# Designing a nanobody against MutT

The target is the 8-oxo-dGTP pyrophosphatase MutT from Gammaproteobacteria.

Target sequence: MSSTEVFKTLNQVQETLSPFRPRKRWFRRWVKRSAVAMLVRDGKAGPEVLMIKRAEREGDRWSGHMAFPGGRMETDDQHSKATAERETREEIGVDPAKVGHCIGRLSDIMTQPHSGLRPMVITPYVYALKRFPEPRPNYEVDEVIWVPLNFLADEGNREKMIWEKGRLKIELSCYWYQERRIWGLSLAMLDELVSLFQ

Starting nanobody, numbered sequentially along the chain: QVQLVETGGGLVQAGGSLRLSCAASGNNVYILVMGWYRQAPGKQRELVAAIISGGPTNYADSVQGRFTISRDNAKNAVYLQMNSLTPEDTAVYFCNAEVVFEDWPYPAPEYWGQGTQVTVSS

Modelled complex:
């Protein structure tokens, strides 16, 4: 067993995040902003993180992708944490600040969401949940799934995939959890979280 | 792949000036952030100056007012004009760039130059 003991409790997640110094991008005020909520609870096999499966849509390359609740910062959001909380309420009917509390954040992720657009900074916020009410997914969310952090910490579960754009072919890492592929930006966020315990 | 080529380091007397240049090789990439870091012997690498596409800049407090970063988008190049140099500016200076590939599904990759020595004599 390659990953038998990495995570035991939600308290370990909180204790590991407490001293963590996330990279904050100094230019985030001048670019497009997004935020996501990484909701963590205790589960039978250690702590689990909530992910959503995007609704299936014909012709959408992101159809069926595993993600965290979240989205673009809007003008009425006081800060990016408010964005993560608002989007979570909108997408799955859960208020992370009421059913839990923020225990930290991860490093800002920089990406470009669309050709010709300015870059975007995504900030992941981590919440420890005290309870989890029945989610009410909206039209953008196909399902809500809990993924064990110990599954993601086990290198034996890590697989390869080929990403293609035109003639470009690049080997990337992924995980398959119950027939759902976890890769890309979501995996990068999870990898940083997992790396803090190792 | 992106390669960063640094020029302009060397030896200069205190009060003097140097201009560092860094050019990014590679086609069809969008360079989001370019900048300079420095590392003196026995110290941690620190940000000196950075500039994003579209203009905003950031400077370390220790260089504010003496150093000026600028960018030439047509050449994919960044420059650091260093004036009023002091011996405390002595370090290896590293060029850094963060790039975006269209539709890249992971965080923007980050590239580093090999570094150029700047030595300021008293």
């Amino acid at each position: 067993m390659s990953s038998t003991e990495v995570f035991k409790t939600l308290n370990q997640v909180q204790e590991t995040l407490s001293p963590f110094r996330p990279r904050k991008r100094w230019f985030r005020r001048w670019v497009k902003r997004s935020a996501v909520a990484m909701l963590v609870r205790d589960g039978k096999a250690g702590p689990e993180v909530l992910m959503i499966k995007r609704a299936e849509r014909e012709g959408d390359r992101w159809s069926g992708h595993m993600a965290f609740p979240g989205g673009r910062m809007e003008t009425d959001d006081q800060h990016s944490k408010a964005t993560a909380e608002r989007e979570t309420r909108e997408e799955i009917g859960v208020d992370p600040a009421k059913v839990g509390h923020c225990i930290g954040r991860l490093s800002d992720i920089m990406t470009q969401p669309h050709s010709g657009l300015r870059p975007m900074v995504i900030t992941p916020y981590v919440y420890a949940l005290k309870r989890f009410p029945e989610p009410r997914p909206n039209y953008e969310v196909d399902e809500v799934i809990w993924v064990p952090l110990n599954f993601l910490a086990d290198e034996g579960n890590r697989e390869k995939m080929i990403w293609e754009k035109g003639r470009l072919k690049i080997e990337l890492s992924c995980y398959w959890y119950q027939e759902r592929r976890i890769w890309g930006l979501s995996l990068a966020m999870l990898d940083e979280l997992v790396s803090l315990f190792q | 792949q992106v390669q960063l080529v640094e020029t302009g380091g060397g030896l200069v007397q205190a009060g003097g000036s140097l201009r560092l240049s860094c050019a990014a090789s590679g086609n069809n990439v969008y360079i989001l952030v370019m900048g300079w870091y420095r590392q003196a012997p026995g110290k941690q690498r620190e940000l000196v100056a950075a500039i994003i596409s579209g203009g905003p800049t950031n400077y370390a407090d220790s260089v504010q007012g003496r150093f000026t970063i600028s960018r030439d988008n047509a050449k994919n190049a960044v420059y650091l004009q260093m004036n009023s140099l002091t011996p405390e500016d002595t370090a290896v200076y590293f060029c850094n760039a963060e790039v975006v590939f269209e539709d890249w599904p992971y965080p923007a990759p980050e590239y580093w130059g090999q570094g150029t020595q700047v030595t300021v004599s008293s």

All structures and effects on binding described here are computed predictions, not measurements.

## Design 1: Y30→F/T57→D

After the binder mutations Y30→F/T57→D, does predicted binding go down?

Result: No, it stays level, and the starting design remains the parent. In CDR1, Y30 only grazes target Q112, while F30 rests against target L117. In CDR2, T57 brushes target W26, and D57 finds no lasting partner. Both original residues contribute little contact, which may explain the tolerance.

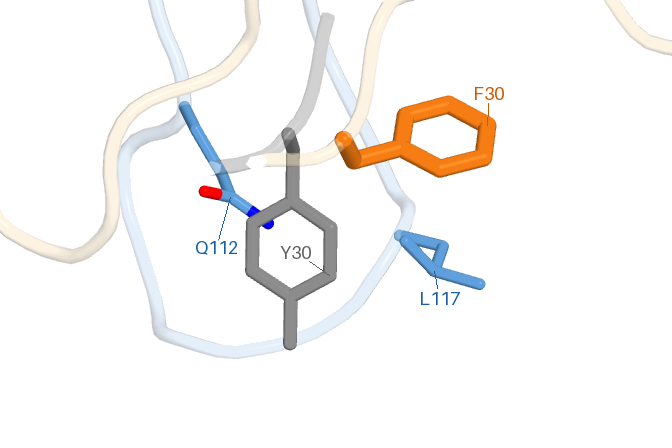
Y30→F near target Q112 and L117, with the old side chain gray, the new one orange and target residues blue. These views use one predicted model apiece and draw its polar contacts as dashes; the discussion ignores those that don't recur across predictions.

## Design 2: P56→Y/E102→P

True or false: P56→Y/E102→P strengthens predicted binding.

Result: True, it improves, and this design becomes the parent. In CDR2, Y56 keeps the proline's contact with target W30, offering an aromatic partner to the tryptophan. In CDR3, P102 stays against target S115 but lacks the glutamate's hydrogen bond to it. Aromatic contact or a stiffer loop could help, but neither mutation is tested alone.

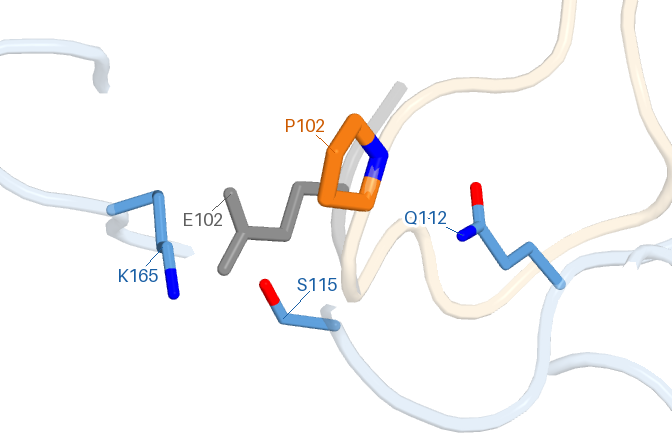
E102→P with target Q112, S115 and K165.

## Design 3: L32→M/A108→Y

Is the L32→M/A108→Y variant predicted to improve on the parent?

Result: No, it is a step backward. In CDR1, M32 keeps the leucine's contacts with target M110 and P119 but loses F27. In CDR3, Y108 preserves the alanine's backbone hydrogen bond to target M110, reaches T111 and hydrogen-bonds to Q112. These richer contacts do not explain the decline, and either mutation could be responsible.

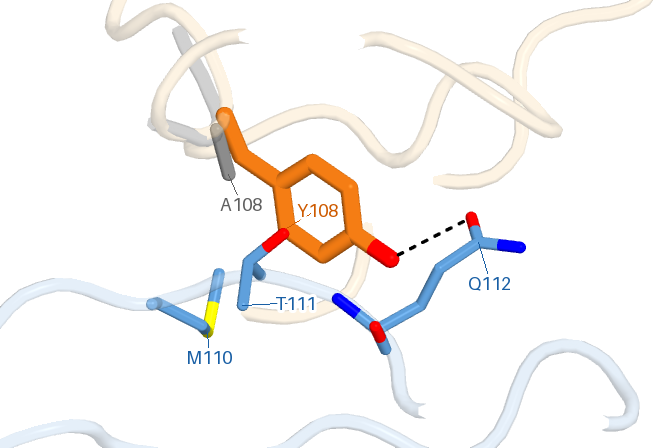
A108→Y with target M110, T111 and Q112.

## Design 4: L32→V/T57→R

Does L32→V/T57→R reduce the binder's predicted affinity?

Result: No, it leaves it about as is, and the parent stays. V32 holds target M110 and P119 while giving up F27, and binder Y30 gains contact with target P119. R57, like threonine, only skims target W26. The leucine's reach to target F27 appears dispensable.

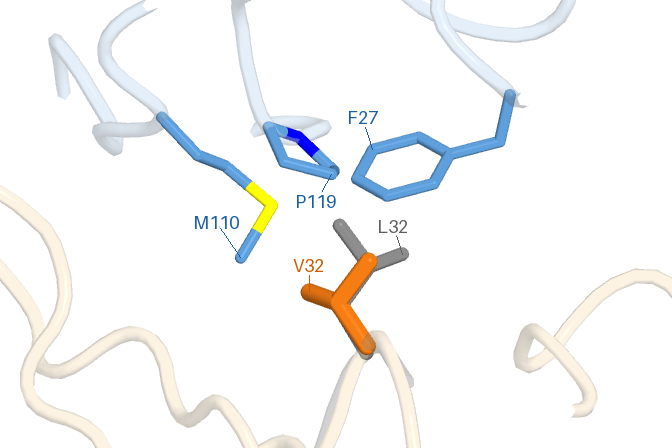
L32→V with target F27, M110 and P119.

## Design 5: N58→P/F101→H

Say whether N58→P/F101→H hurts or helps predicted binding.

Result: Neither, so the parent is kept. In CDR2, P58 retains the asparagine's contact with target W26 and adds W30. In CDR3, H101 trades a glancing touch on target Q112 for contact with L168. Elsewhere, binder Y37 gains a hydrogen bond to target W26, while binder E98 loses its salt bridge to target R23. Gains and losses may cancel.

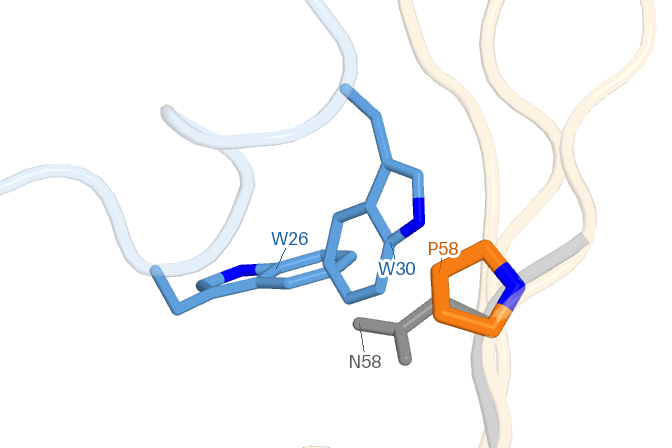
N58→P with target W26 and W30, the old binder laid onto the new pose.

## Design 6: P105→L

After the P105→L mutation, does predicted binding go down?

Result: Yes, it goes down. This CDR3 proline sits against target W163 and W183, and its backbone hydrogen-bonds to L185. Leucine keeps that bond and the W183 contact, but leaves W163 for target W62 and P113. Proline's compact ring probably suits the two tryptophans and helps hold the loop's shape.

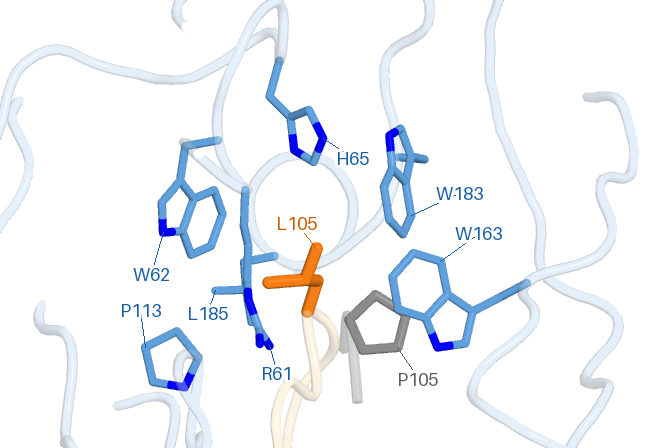
P105→L among target residues including W62, P113, W163, W183 and L185.

## Design 7: F101→N/P105→I

True or false: F101→N/P105→I strengthens predicted binding.

Result: False; it gets much weaker. N101, like phenylalanine, hardly meets target Q112. I105 still touches target W163 and W183 but loses the backbone bond to L185. Its neighbors suffer too: binder W104 leaves target W163, and binder Y106 loses target W183 and a hydrogen bond to the S173 backbone. Given design 6, losing the proline is the likelier cause, though N101 may contribute.

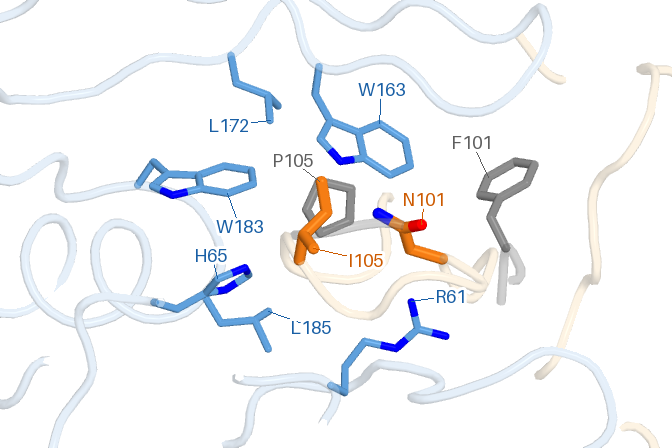
P105→I and F101→N, with target residues including W163, L172, W183 and L185.

## Design 8: F101→L

Is the F101→L variant predicted to improve on the parent?

Result: No, it is on par, and the parent stays. Both side chains make only marginal contact with target Q112, so the aromatic ring seems unnecessary here. Binder W104 loses its backbone hydrogen bond to target R61 without evident cost.

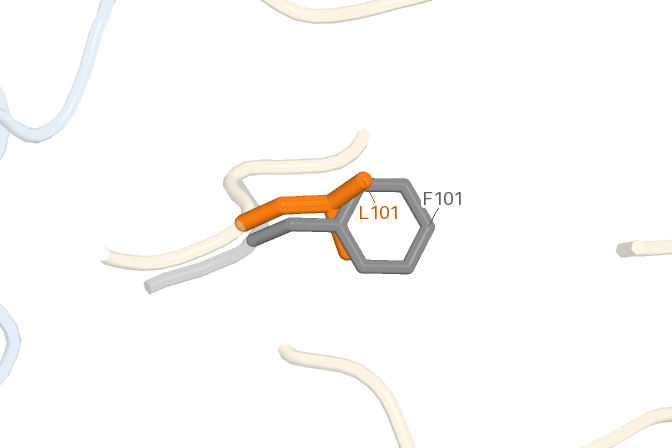
F101→L, with no target residue close enough to be drawn.

## Design 9: V100→S/P102→E

Does V100→S/P102→E reduce the binder's predicted affinity?

Result: No, it is essentially unchanged, and neither mutation is kept. In CDR3, V100 touches target Q112 and P119; serine gives up P119 but hydrogen-bonds to Q112. The restored E102 lies against target K165, whereas proline touched S115. This hints that Y56 mattered more than P102 in design 2, although S100 clouds the comparison.

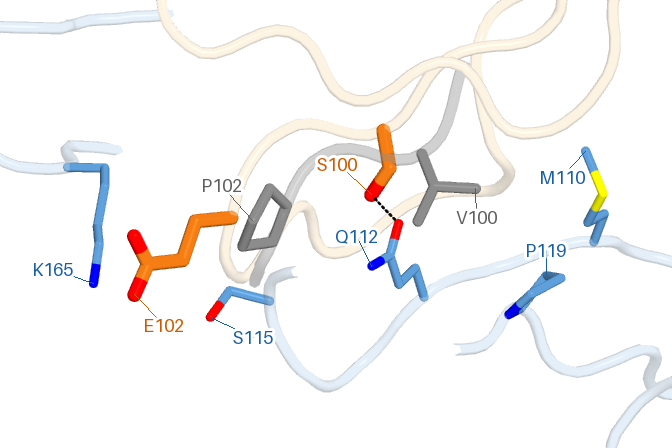
V100→S/P102→E with target M110, Q112, S115, P119 and K165.

## Design 10: Y106→L

Say whether Y106→L hurts or helps predicted binding.

Result: It helps, and this design becomes the parent. The CDR3 tyrosine touches target L172, W183 and G184 and hydrogen-bonds to the backbone of S173 and G184. Leucine keeps just the L172 contact. Meanwhile, binder P105 reaches target L172, and binder P102 and D103 gain backbone hydrogen bonds to target K165 and Q112, respectively. A smaller nonpolar side chain may let the loop settle better.

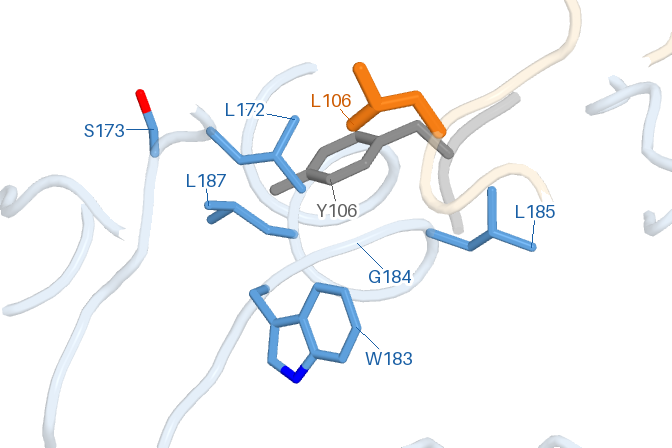
Y106→L with target residues including L172, S173, W183 and G184.

## Design 11: L32→A/V100→L

After the L32→A/V100→L mutations, does predicted binding go down?

Result: No, it goes up instead, giving a new parent. A32 keeps target M110 and P119 and releases F27. Where V100 touched target M110 and Q112, L100 reaches T111, L117, R118 and P119. Binder Y30 also gains target L117, though the backbone bonds gained in design 10 disappear. The longer leucine plausibly fills this largely nonpolar patch, perhaps with room made by A32, but their contributions cannot be separated.

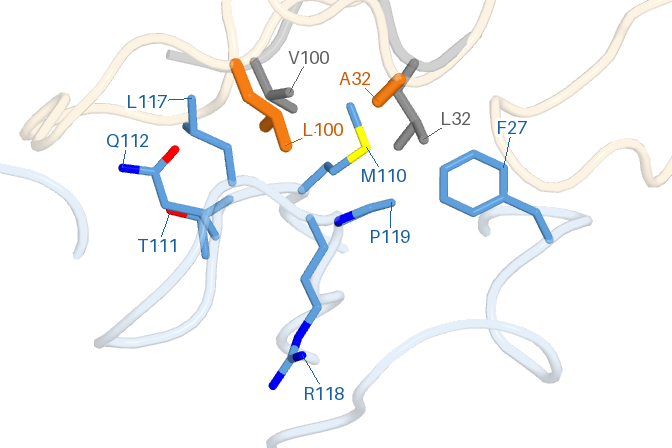
V100→L/L32→A with target residues including M110, T111, L117, R118 and P119.

## Design 12: I52→F/L100→A

True or false: I52→F/L100→A strengthens predicted binding.

Result: False; it gets weaker. In CDR2, F52 keeps the isoleucine's contacts with target W26 and F27 and adds V31 and P119. A100 abandons the leucine's patch and touches only target Q112, while binder Y30 and A32 lose target L117 and P119, respectively. Emptying that patch may be the cost, though F52 could also be unfavorable.

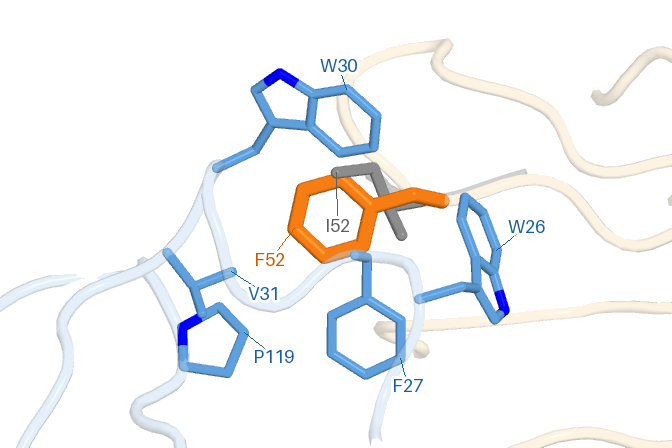
I52→F with target W26, F27, W30, V31 and P119.

## Design 13: A50→Y/L106→E

Is the A50→Y/L106→E variant predicted to improve on the parent?

Result: No, it is a step backward. In CDR2, A50 fits against target W26, whereas tyrosine loses that contact and merely brushes R23. L106 touches target L172 and G184 in this parent; glutamate keeps only L172 and places a charge beside that nonpolar side chain. Either the bulk or the charge could be to blame.

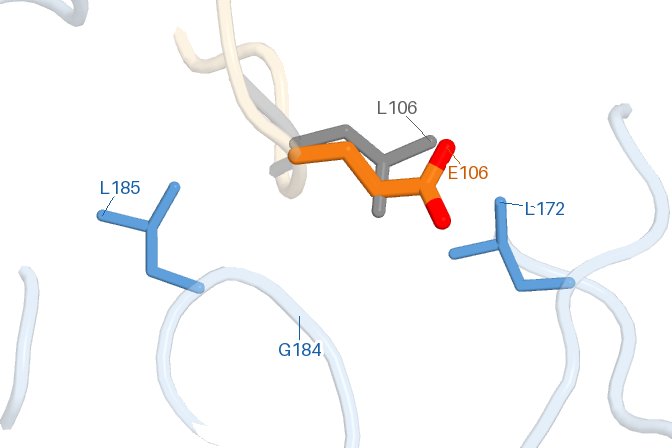
L106→E with target L172, G184 and L185.

## Design 14: F101→M/P107→I

Does F101→M/P107→I reduce the binder's predicted affinity?

Result: Yes, it reduces it. M101 lacks the backbone hydrogen bond that F101 now makes to target Q112. In CDR3, P107 nestles against target I109, L185 and A188, but isoleucine retains only I109. Binder L100 also slips off target L117 and R118. Since position 101 tolerated leucine earlier, the lost proline is the stronger suspect, though not a proven one.

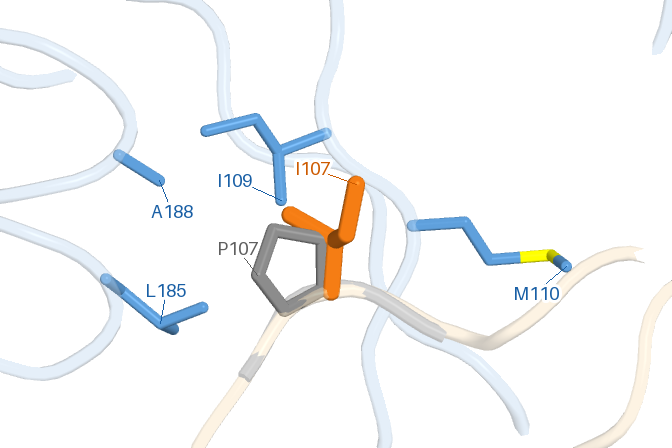
P107→I with target I109, M110, L185 and A188.

## Design 15: Y30→K/L100→A

Say whether Y30→K/L100→A hurts or helps predicted binding.

Result: It hurts. Y30 now lies against target L117 and P119, while lysine makes no stable contact. A100 again leaves the leucine's patch for target Q112, and binder P102 loses target L117. Both mutations strip nonpolar cover from the same target loop, which probably explains the decline without singling out either.

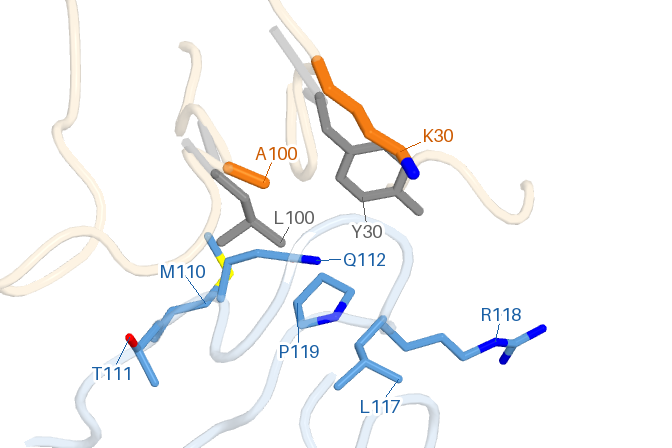
L100→A/Y30→K with target residues including Q112, L117, R118 and P119.

## The final design

Design 11 is the best overall, carrying L32→A/P56→Y/V100→L/E102→P/Y106→L. It is predicted to bind far better than the starting nanobody, and its interface is modelled with confidence.

Final sequence: QVQLVETGGGLVQAGGSLRLSCAASGNNVYIAVMGWYRQAPGKQRELVAAIISGGYTNYADSVQGRFTISRDNAKNAVYLQMNSLTPEDTAVYFCNAEVLFPDWPLPAPEYWGQGTQVTVSS

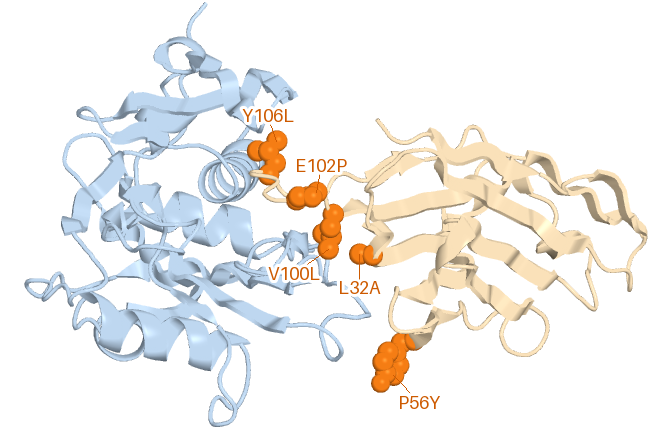
The whole final complex, with the target pale blue, the binder pale orange and side chains that differ from the start as orange spheres.

## What this target wants from a binder

The predictions favor a closely fitted, largely nonpolar CDR3. Binder W104 and P105 meet target W163, P105 also meets target W183, and P107 sits against target I109, L185 and A188. Both prolines are best kept, with firmer evidence for P105. At binder position 106, beside target L172, leucine is preferred to tyrosine.

Around target L117 and P119, the favored combination is binder L100, a small A32 and an aromatic Y30. The aromatic patch of target W26, F27 and W30 is covered by binder V33, A50, I52, Y56 and N58.

The modelled polar anchors are salt bridges from binder E98 to target R23 and R25, binder E110 to target R23, and binder D103 to target K165, plus the backbone bond from binder A108 to target M110. None is tested alone. Binder positions 57 and 101 appear more forgiving.

The predictions argue against replacing P105 and, from paired mutations only, against alanine at binder position 100, charge at 30 or 106, and bulky aromatics at 50, 52 or 108. They favor side chains that fit the local surface, even at the price of a hydrogen bond.